Substitutions in a minibinder against a Stenotrophomonas DUF4148 protein

Our target is a DUF4148 domain-containing protein from Stenotrophomonas, with this sequence: MRNINMRYFMTKLVITSALLIGSGSAVAQGGGAAQFGALGGTHAGNALACGATPEQAAKLRASHKAQAKTVFGAEAGFDQAYDTAEAQTQKKITDAWKKGQYKPTSEVCSELMKQVRS

We start from this 90-residue minibinder: SLEKVLEELEKYKDKLGSLFPLMKELVEMVFKLKGKIDKETLEEVLEDVLELKEVIEDEEKVKKVIKKIGKKLNINPEIIYYKYEQALKQ

This is the structural model for those sequences.
Amino acid sequence: MRNINMRYFMTKLVITSALLIGSGSAVAQGGGAAQFGALGGTHAGNALACGATPEQAAKLRASHKAQAKTVFGAEAGFDQAYDTAEAQTQKKITDAWKKGQYKPTSEVCSELMKQVRS
Amino acid sequence: SLEKVLEELEKYKDKLGSLFPLMKELVEMVFKLKGKIDKETLEEVLEDVLELKEVIEDEEKVKKVIKKIGKKLNINPEIIYYKYEQALKQ
Repeated sequence: MRNINMRYFMTKLVITSALLIGSGSAVAQGGGAAQFGALGGTHAGNALACGATPEQAAKLRASHKAQAKTVFGAEAGFDQAYDTAEAQTQKKITDAWKKGQYKPTSEVCSELMKQVRS
Repeated sequence: SLEKVLEELEKYKDKLGSLFPLMKELVEMVFKLKGKIDKETLEEVLEDVLELKEVIEDEEKVKKVIKKIGKKLNINPEIIYYKYEQALKQ
């Protein structure tokens, strides 16, 4: 049985940037792959909102996916679940930013831009 | 080598206690991703995991220590926190 504290932690991490109120598809349905896909999409969406290029965001997504795959790569359908949640979450964040409904903090932007400048 | 690093970690099993699986998995993840871990980074992360044990009752401090570990290993702290929670379920 899944640990209730982990689902709470994953939901909280996805929502820490105040983006995904009520989003069940990224957190509630996908197990570890979908949960970490949503986190990867959150990081990439935030990076784009912070001024990262599409190429820099793609590099960040690839790195996060490789890390998640070390944990969840044996799950059936990992790539599909991860990629679906990643794309949905990135879009939600970039859409909210473009509408003026969300902006990453300067601390978040500083950390993410360090990771993408490698 | 991974085997030599894991052998060295066994010396700290009693000090790490319930967090020994976390430390072991962090080393294994770094080897899967990068093929190696330098000794200074390994020692710094070991100190951080021991600190994590000391602050286990303070969730805000736990998150800060896990962020430190993530920066040193270039691993997203969310993945580290997932493994930390699994280790505590033991």

None of these binders has been made or tested, so every structure and binding effect is a prediction.

We begin with E78F, in the binder's fifth helix, where glutamate lies against the target's L13 and L39 and hydrogen-bonds to H43. Should E78F be adopted, the target is predicted to be held far more weakly. No reliable binding arrangement emerges, perhaps because phenylalanine cannot supply that hydrogen bond. The starting design remains our baseline.

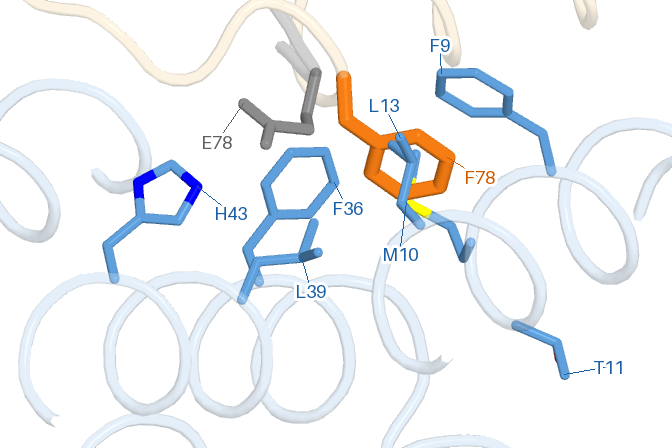
E78F, overlaid on the baseline pose, with the old side chain gray, the new one orange, and target residues including L13, L39 and H43 blue. Dashes in these pictures mark polar contacts in a single prediction; the text counts only contacts that most of the models share.

In the second helix, L33Q replaces a leucine resting on the target's A66, Q67 and T70. L33Q greatly weakens predicted binding. The mutant cannot be placed with confidence, which suggests that this patch prefers a nonpolar partner.

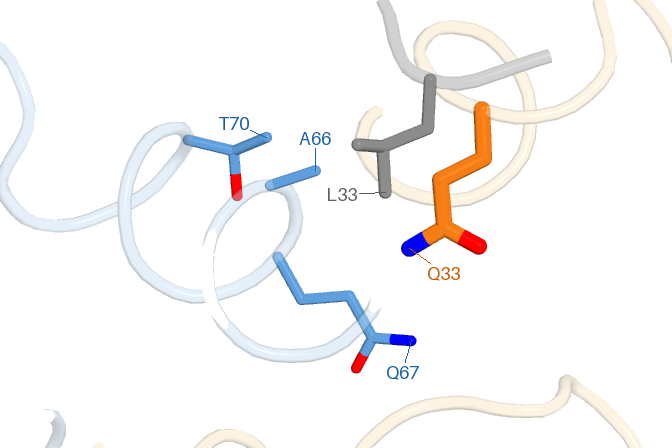
L33Q beside target residues A66, Q67 and T70.

Now consider N76F, in the loop before the fifth helix. The asparagine touches and hydrogen-bonds to the target's H64, and has a backbone hydrogen bond with Q67. In terms of predicted binding, N76F makes the binder far superior to the baseline. Phenylalanine keeps the backbone bond and settles among the target's H43, L60, H64, Q67 and Q115. Filling that pocket probably outweighs the lost bond to H64. We carry N76F forward.

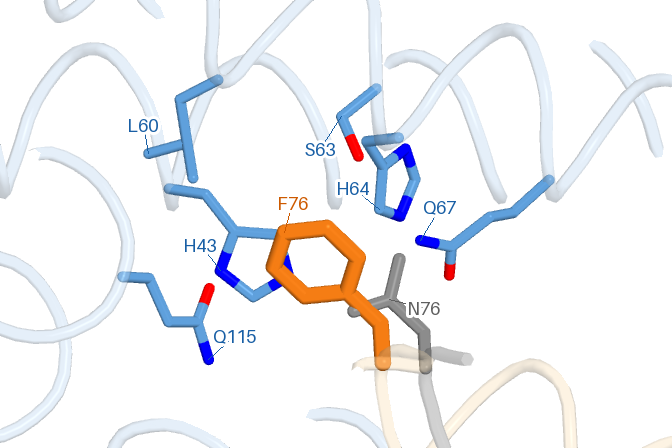
N76F among target residues H43, L60, H64, Q67 and Q115.

I79H+Y81Q+Y82V alters the fifth helix. On the target, the binder's I79 contacts F36, Q67 and A68, its Y81 meets K12 and T16, and its Y82 meets F9, F36, V71 and F72. Under these substitutions, computed affinity goes down sharply. The binder shifts, and although H79 bonds to the backbone of target A68, Q81 has no stable partner and V82 keeps only target F36. Lost aromatic packing is a plausible cause, but we cannot single out one substitution.

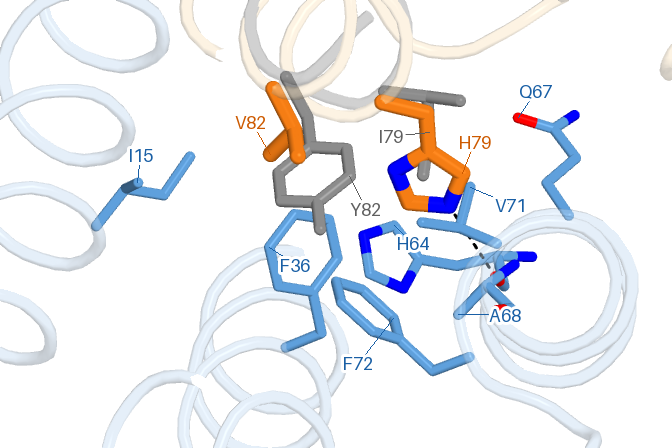
I79H and Y82V with target residues F36, A68, V71 and F72.

F76H puts histidine in place of the ring lying among the target's H43, L60, H64, Q67 and Q115. This mutant's modelled grip is looser than before. Histidine retains the backbone bond but packs against only H43 and H64, so a smaller, more polar ring seems to fill the pocket less well.

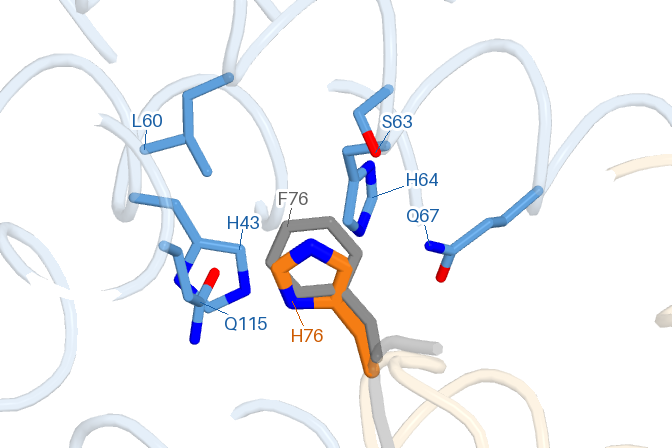
F76H with target residues H43, L60, H64 and Q115.

N74G+F76N+E85K changes that same phenylalanine, along with loop residue N74, which has a backbone bond with target Q67, and fifth-helix E85, which forms a salt bridge with target K12. The combination is expected to weaken binding greatly. Both loop positions keep their backbone bonds in a shifted pose, but the pocket packing and the salt bridge vanish. Given what N76F does alone, reversing it probably explains much of the loss.

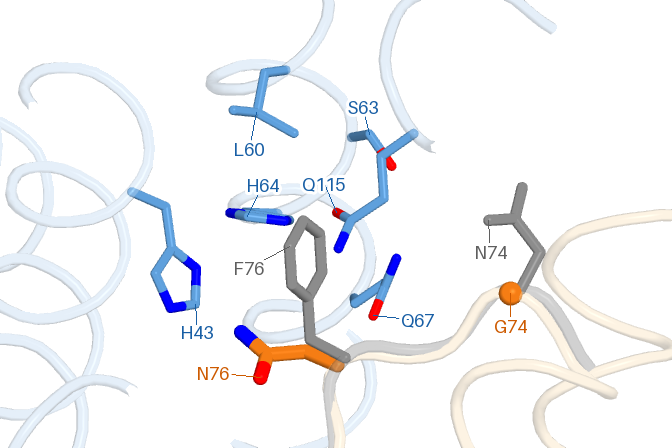
F76N and N74G near target residues H43, H64 and Q67.

Back in the second helix, M29A trims a methionine that leans on the target's T70. Should M29A be adopted, we expect the target to be held more tightly. Alanine still touches T70, and the binder resettles, its K83 bonding to the backbone of T70 while its K67 loses a salt bridge to target E107. The shorter side chain may allow a better seating. M29A joins N76F in the baseline.

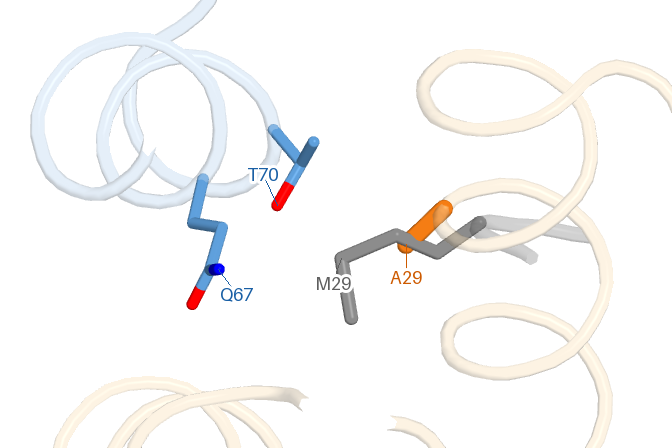
M29A beside target residues Q67 and T70.

Y82M replaces a tyrosine that now contacts the target's V14, F36 and V71. Y82M weakens modelled binding. Methionine reaches the target's L13, F36 and F72, but the binder moves and its K83 loses the bond to the backbone of target T70. A flexible chain may brace this surface less well than a flat ring.

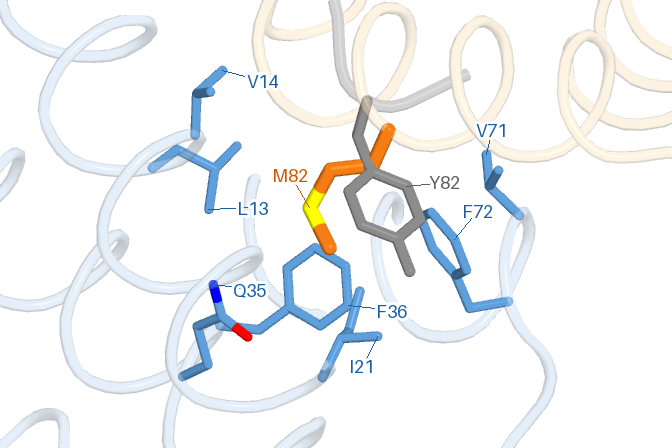
Y82M with target residues L13, V14, F36, V71 and F72.

Next comes E78P+Y81M+K89G, all in the fifth helix. E78 touches the target's L39 and hydrogen-bonds to H43 and H64, while the binder's Y81 has no lasting contact and its K89 grazes target A18. For binding, this set is predicted to leave the binder far inferior to the baseline. The pose changes, and M81 finds target F9, but G89 is unengaged and proline loses both histidine bonds. Proline and glycine can also destabilize a helix, so several causes are possible.

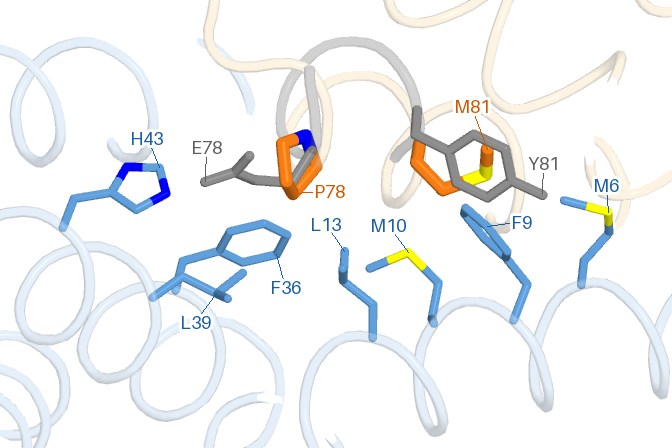
E78P and Y81M with target residues F9, L39 and H43.

F76T takes us back to the phenylalanine in the pocket around the target's H43, L60 and H64. Under F76T, predicted affinity falls steeply. No convincing complex forms, presumably because short, branched threonine cannot span the pocket.

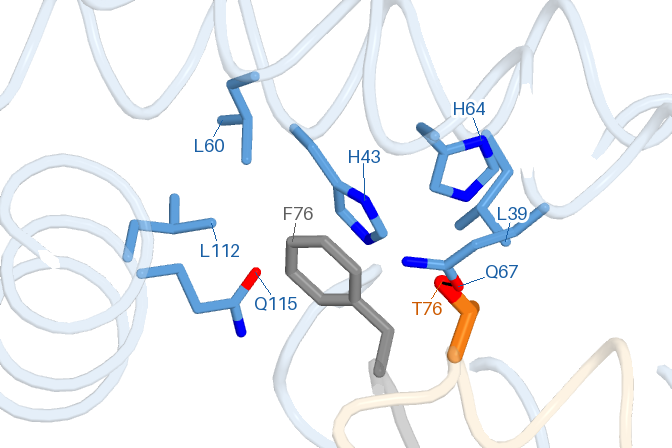
F76T among target residues H43, L60, H64 and Q67.

In the fourth helix, K71R changes a lysine that just brushes the target's E111. The mutant's computed grip is hardly tighter or looser than before. Arginine forms a salt bridge with E111, and as the binder shifts, its K67 pairs with target E107. Such pairs may gain little because water competes for the charges. We keep the lysine.

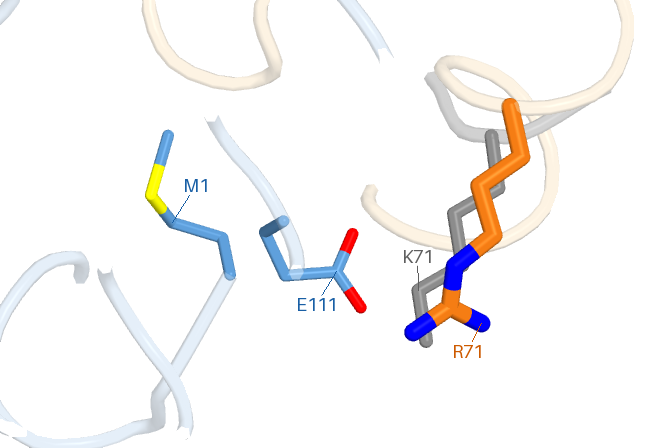
K71R with target residues M1 and E111.

A29M+I79F+K83Y spans the second and fifth helices. The alanine touches the target's T70, the isoleucine contacts F36, Q67 and A68, and the lysine hydrogen-bonds to T70. Together, these substitutions are expected to improve binding. In an adjusted pose, F79 adds target H64 to the isoleucine's contacts, Y83 rests on target V71, and M29 reaches target Q67 and V71. Broader nonpolar packing is a likely reason, though no substitution earns the credit alone. Since alanine beats methionine at 29 in the earlier setting, methionine may either suit this pose or be a cost the others cover. All three enter the baseline.

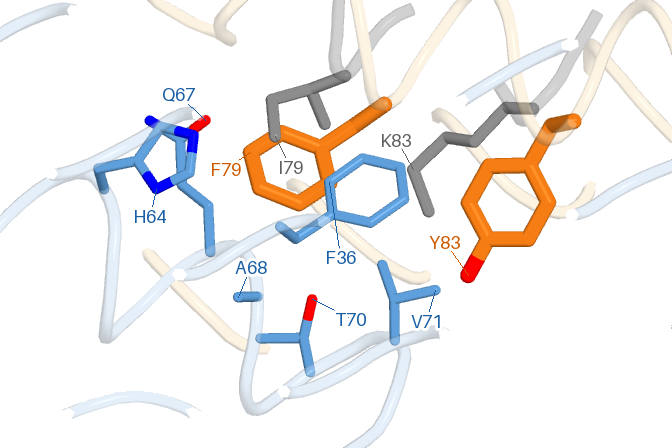
I79F and K83Y with target residues F36, H64, T70 and V71.

F76M again replaces the ring contacting the target's H43, L60, H64, Q67 and Q115. Should it be adopted, the target is predicted to be held more weakly. The binder shifts, and methionine keeps the backbone bond but no longer packs against L60 or Q67. Being hydrophobic is apparently not enough here without the ring's shape.

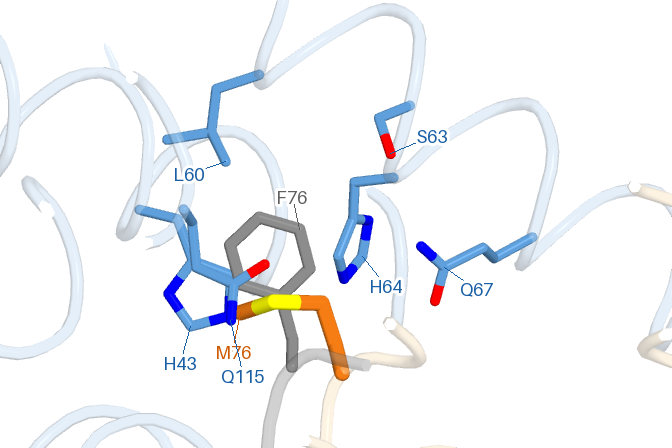
F76M among target residues H43, L60, H64, Q67 and Q115.

K67H, in the binder's fourth helix, removes a lysine now paired with the target's E111. It leaves predicted binding essentially unchanged. Histidine finds no regular partner, while the binder moves to bring its E78 and Y81 against target L13. Either the salt bridge is worth little or these contacts compensate. The baseline stands.

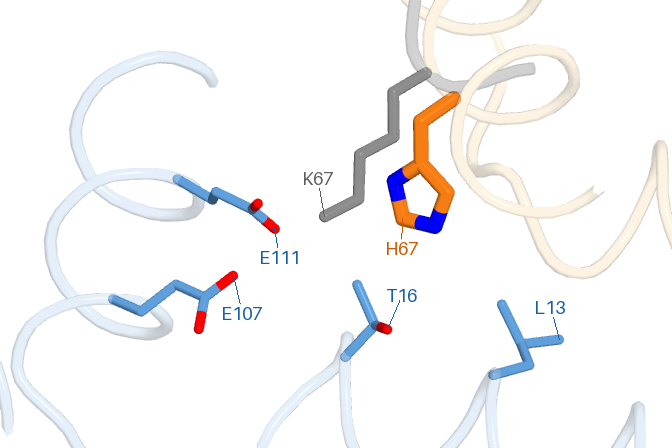
K67H with target residues L13, E107 and E111.

Y82H exchanges the tyrosine that currently lies against the target's F36, V71 and F72. In modelled binding, Y82H puts the binder roughly on par with the baseline. Histidine touches only F72 in a shifted pose, so the contacts do not explain the tie. A ring may be what matters, although methionine is judged against a different baseline. Tyrosine stays.

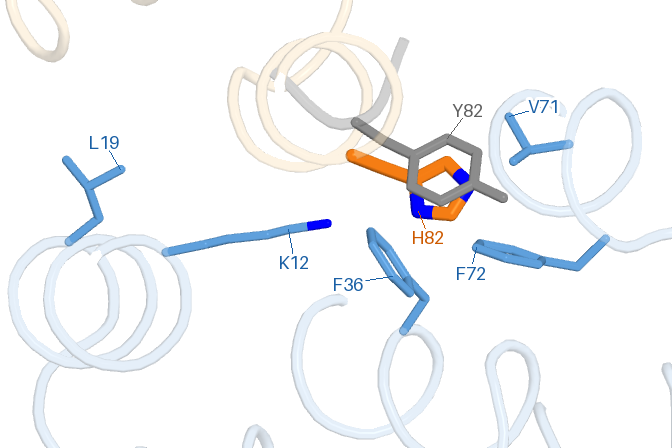
Y82H beside target residues F36, V71 and F72.

In E59L+I75R+F79Y, the fourth-helix glutamate has no persistent target contact, the loop isoleucine skims the target's Q67, and the phenylalanine sits against F36, H64, Q67 and A68. Under this combination, computed affinity drops a long way, and no dependable pose remains. Burying a hydroxyl at 79 or adding a charge at 75 could be costly, but we cannot separate the effects.

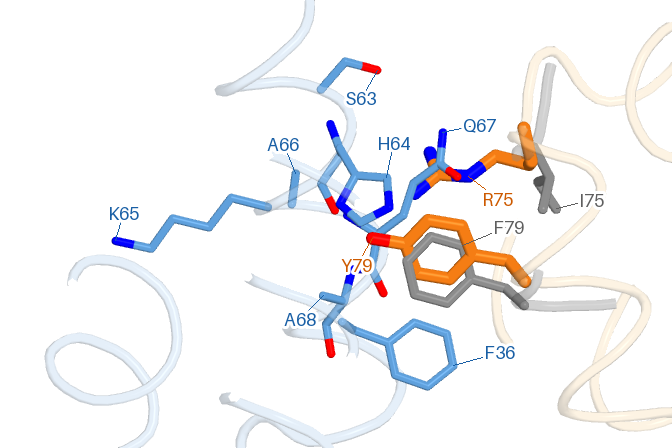
F79Y and I75R, overlaid on the baseline pose, with target residues F36, H64, Q67 and A68.

L33K+K63R+E85R changes the leucine on the target's A66, Q67 and T70, plus residues in the fourth and fifth helices that currently lack stable target contacts. The mutant's predicted grip is looser than before. With the binder repositioned, K33 only grazes target Q67, R85 brushes target T16, and R63 stays unengaged. Losing the leucine's packing would fit what we see with L33Q, though the arginines may contribute.

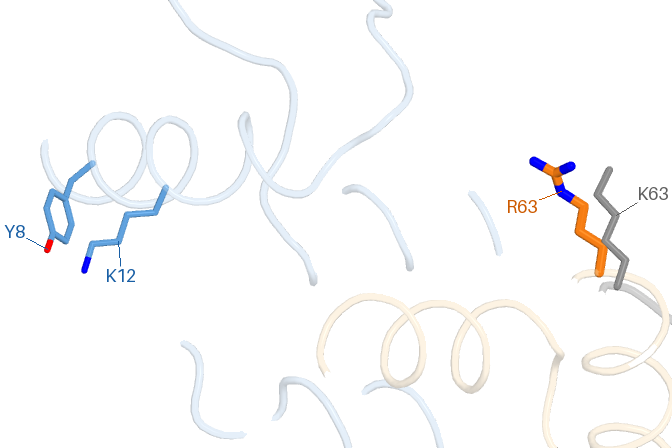
K63R with target residues Y8 and K12.

Y81F+E85Q+K89N alters the fifth helix, where the tyrosine lightly touches target I15 and the other two have no settled partner. It is expected to leave binding about as it is. The pose shifts and F81 meets target F9, while Q85 and N89 remain free, suggesting that these positions contribute little here. We keep the baseline.

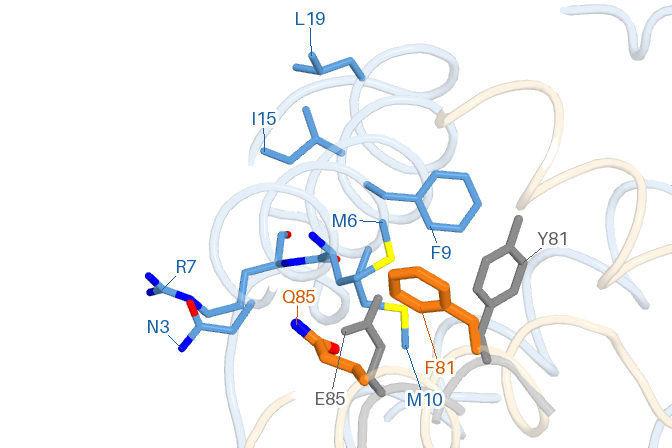
Y81F and E85Q with target residues including F9, I15 and L19.

The best design overall is therefore the start with N76F+I79F+K83Y, position 29 having returned to methionine. Its complex is modelled with confidence, and its predicted binding is far better than the start's. Here is its sequence: SLEKVLEELEKYKDKLGSLFPLMKELVEMVFKLKGKIDKETLEEVLEDVLELKEVIEDEEKVKKVIKKIGKKLNIFPEFIYYYYEQALKQ

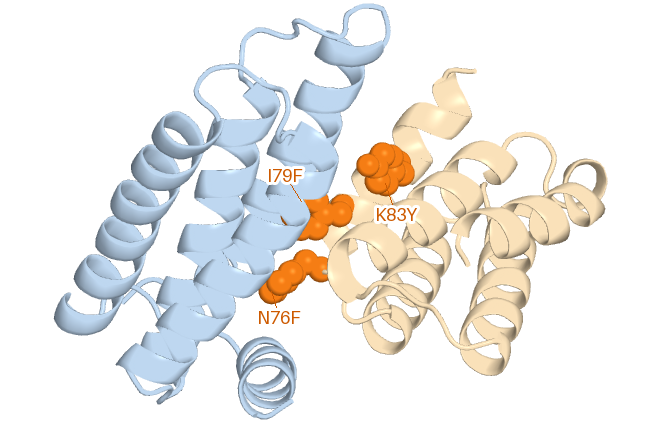
The whole final complex, with the target pale blue, the binder pale orange, and the side chains from N76F+I79F+K83Y as orange spheres.

So what does this target want? Most clearly, the predictions favor phenylalanine at binder position 76, filling the pocket formed by the target's H43, L60, H64, Q67 and Q115, from a loop with backbone bonds to Q67. They favor glutamate at 78 to hydrogen-bond with the two target histidines, and leucine at 33 against the target's A66, Q67 and T70. Around the target's F36 and V71, they favor a ring at 82 and, as a group, the binder's F79, Y83 and M29.

Making or breaking a salt bridge from the fourth helix changes predicted binding little. The predictions argue against smaller, more polar or more flexible residues at 76, polar or charged ones at 33, and giving up the hydrogen bonds at 78.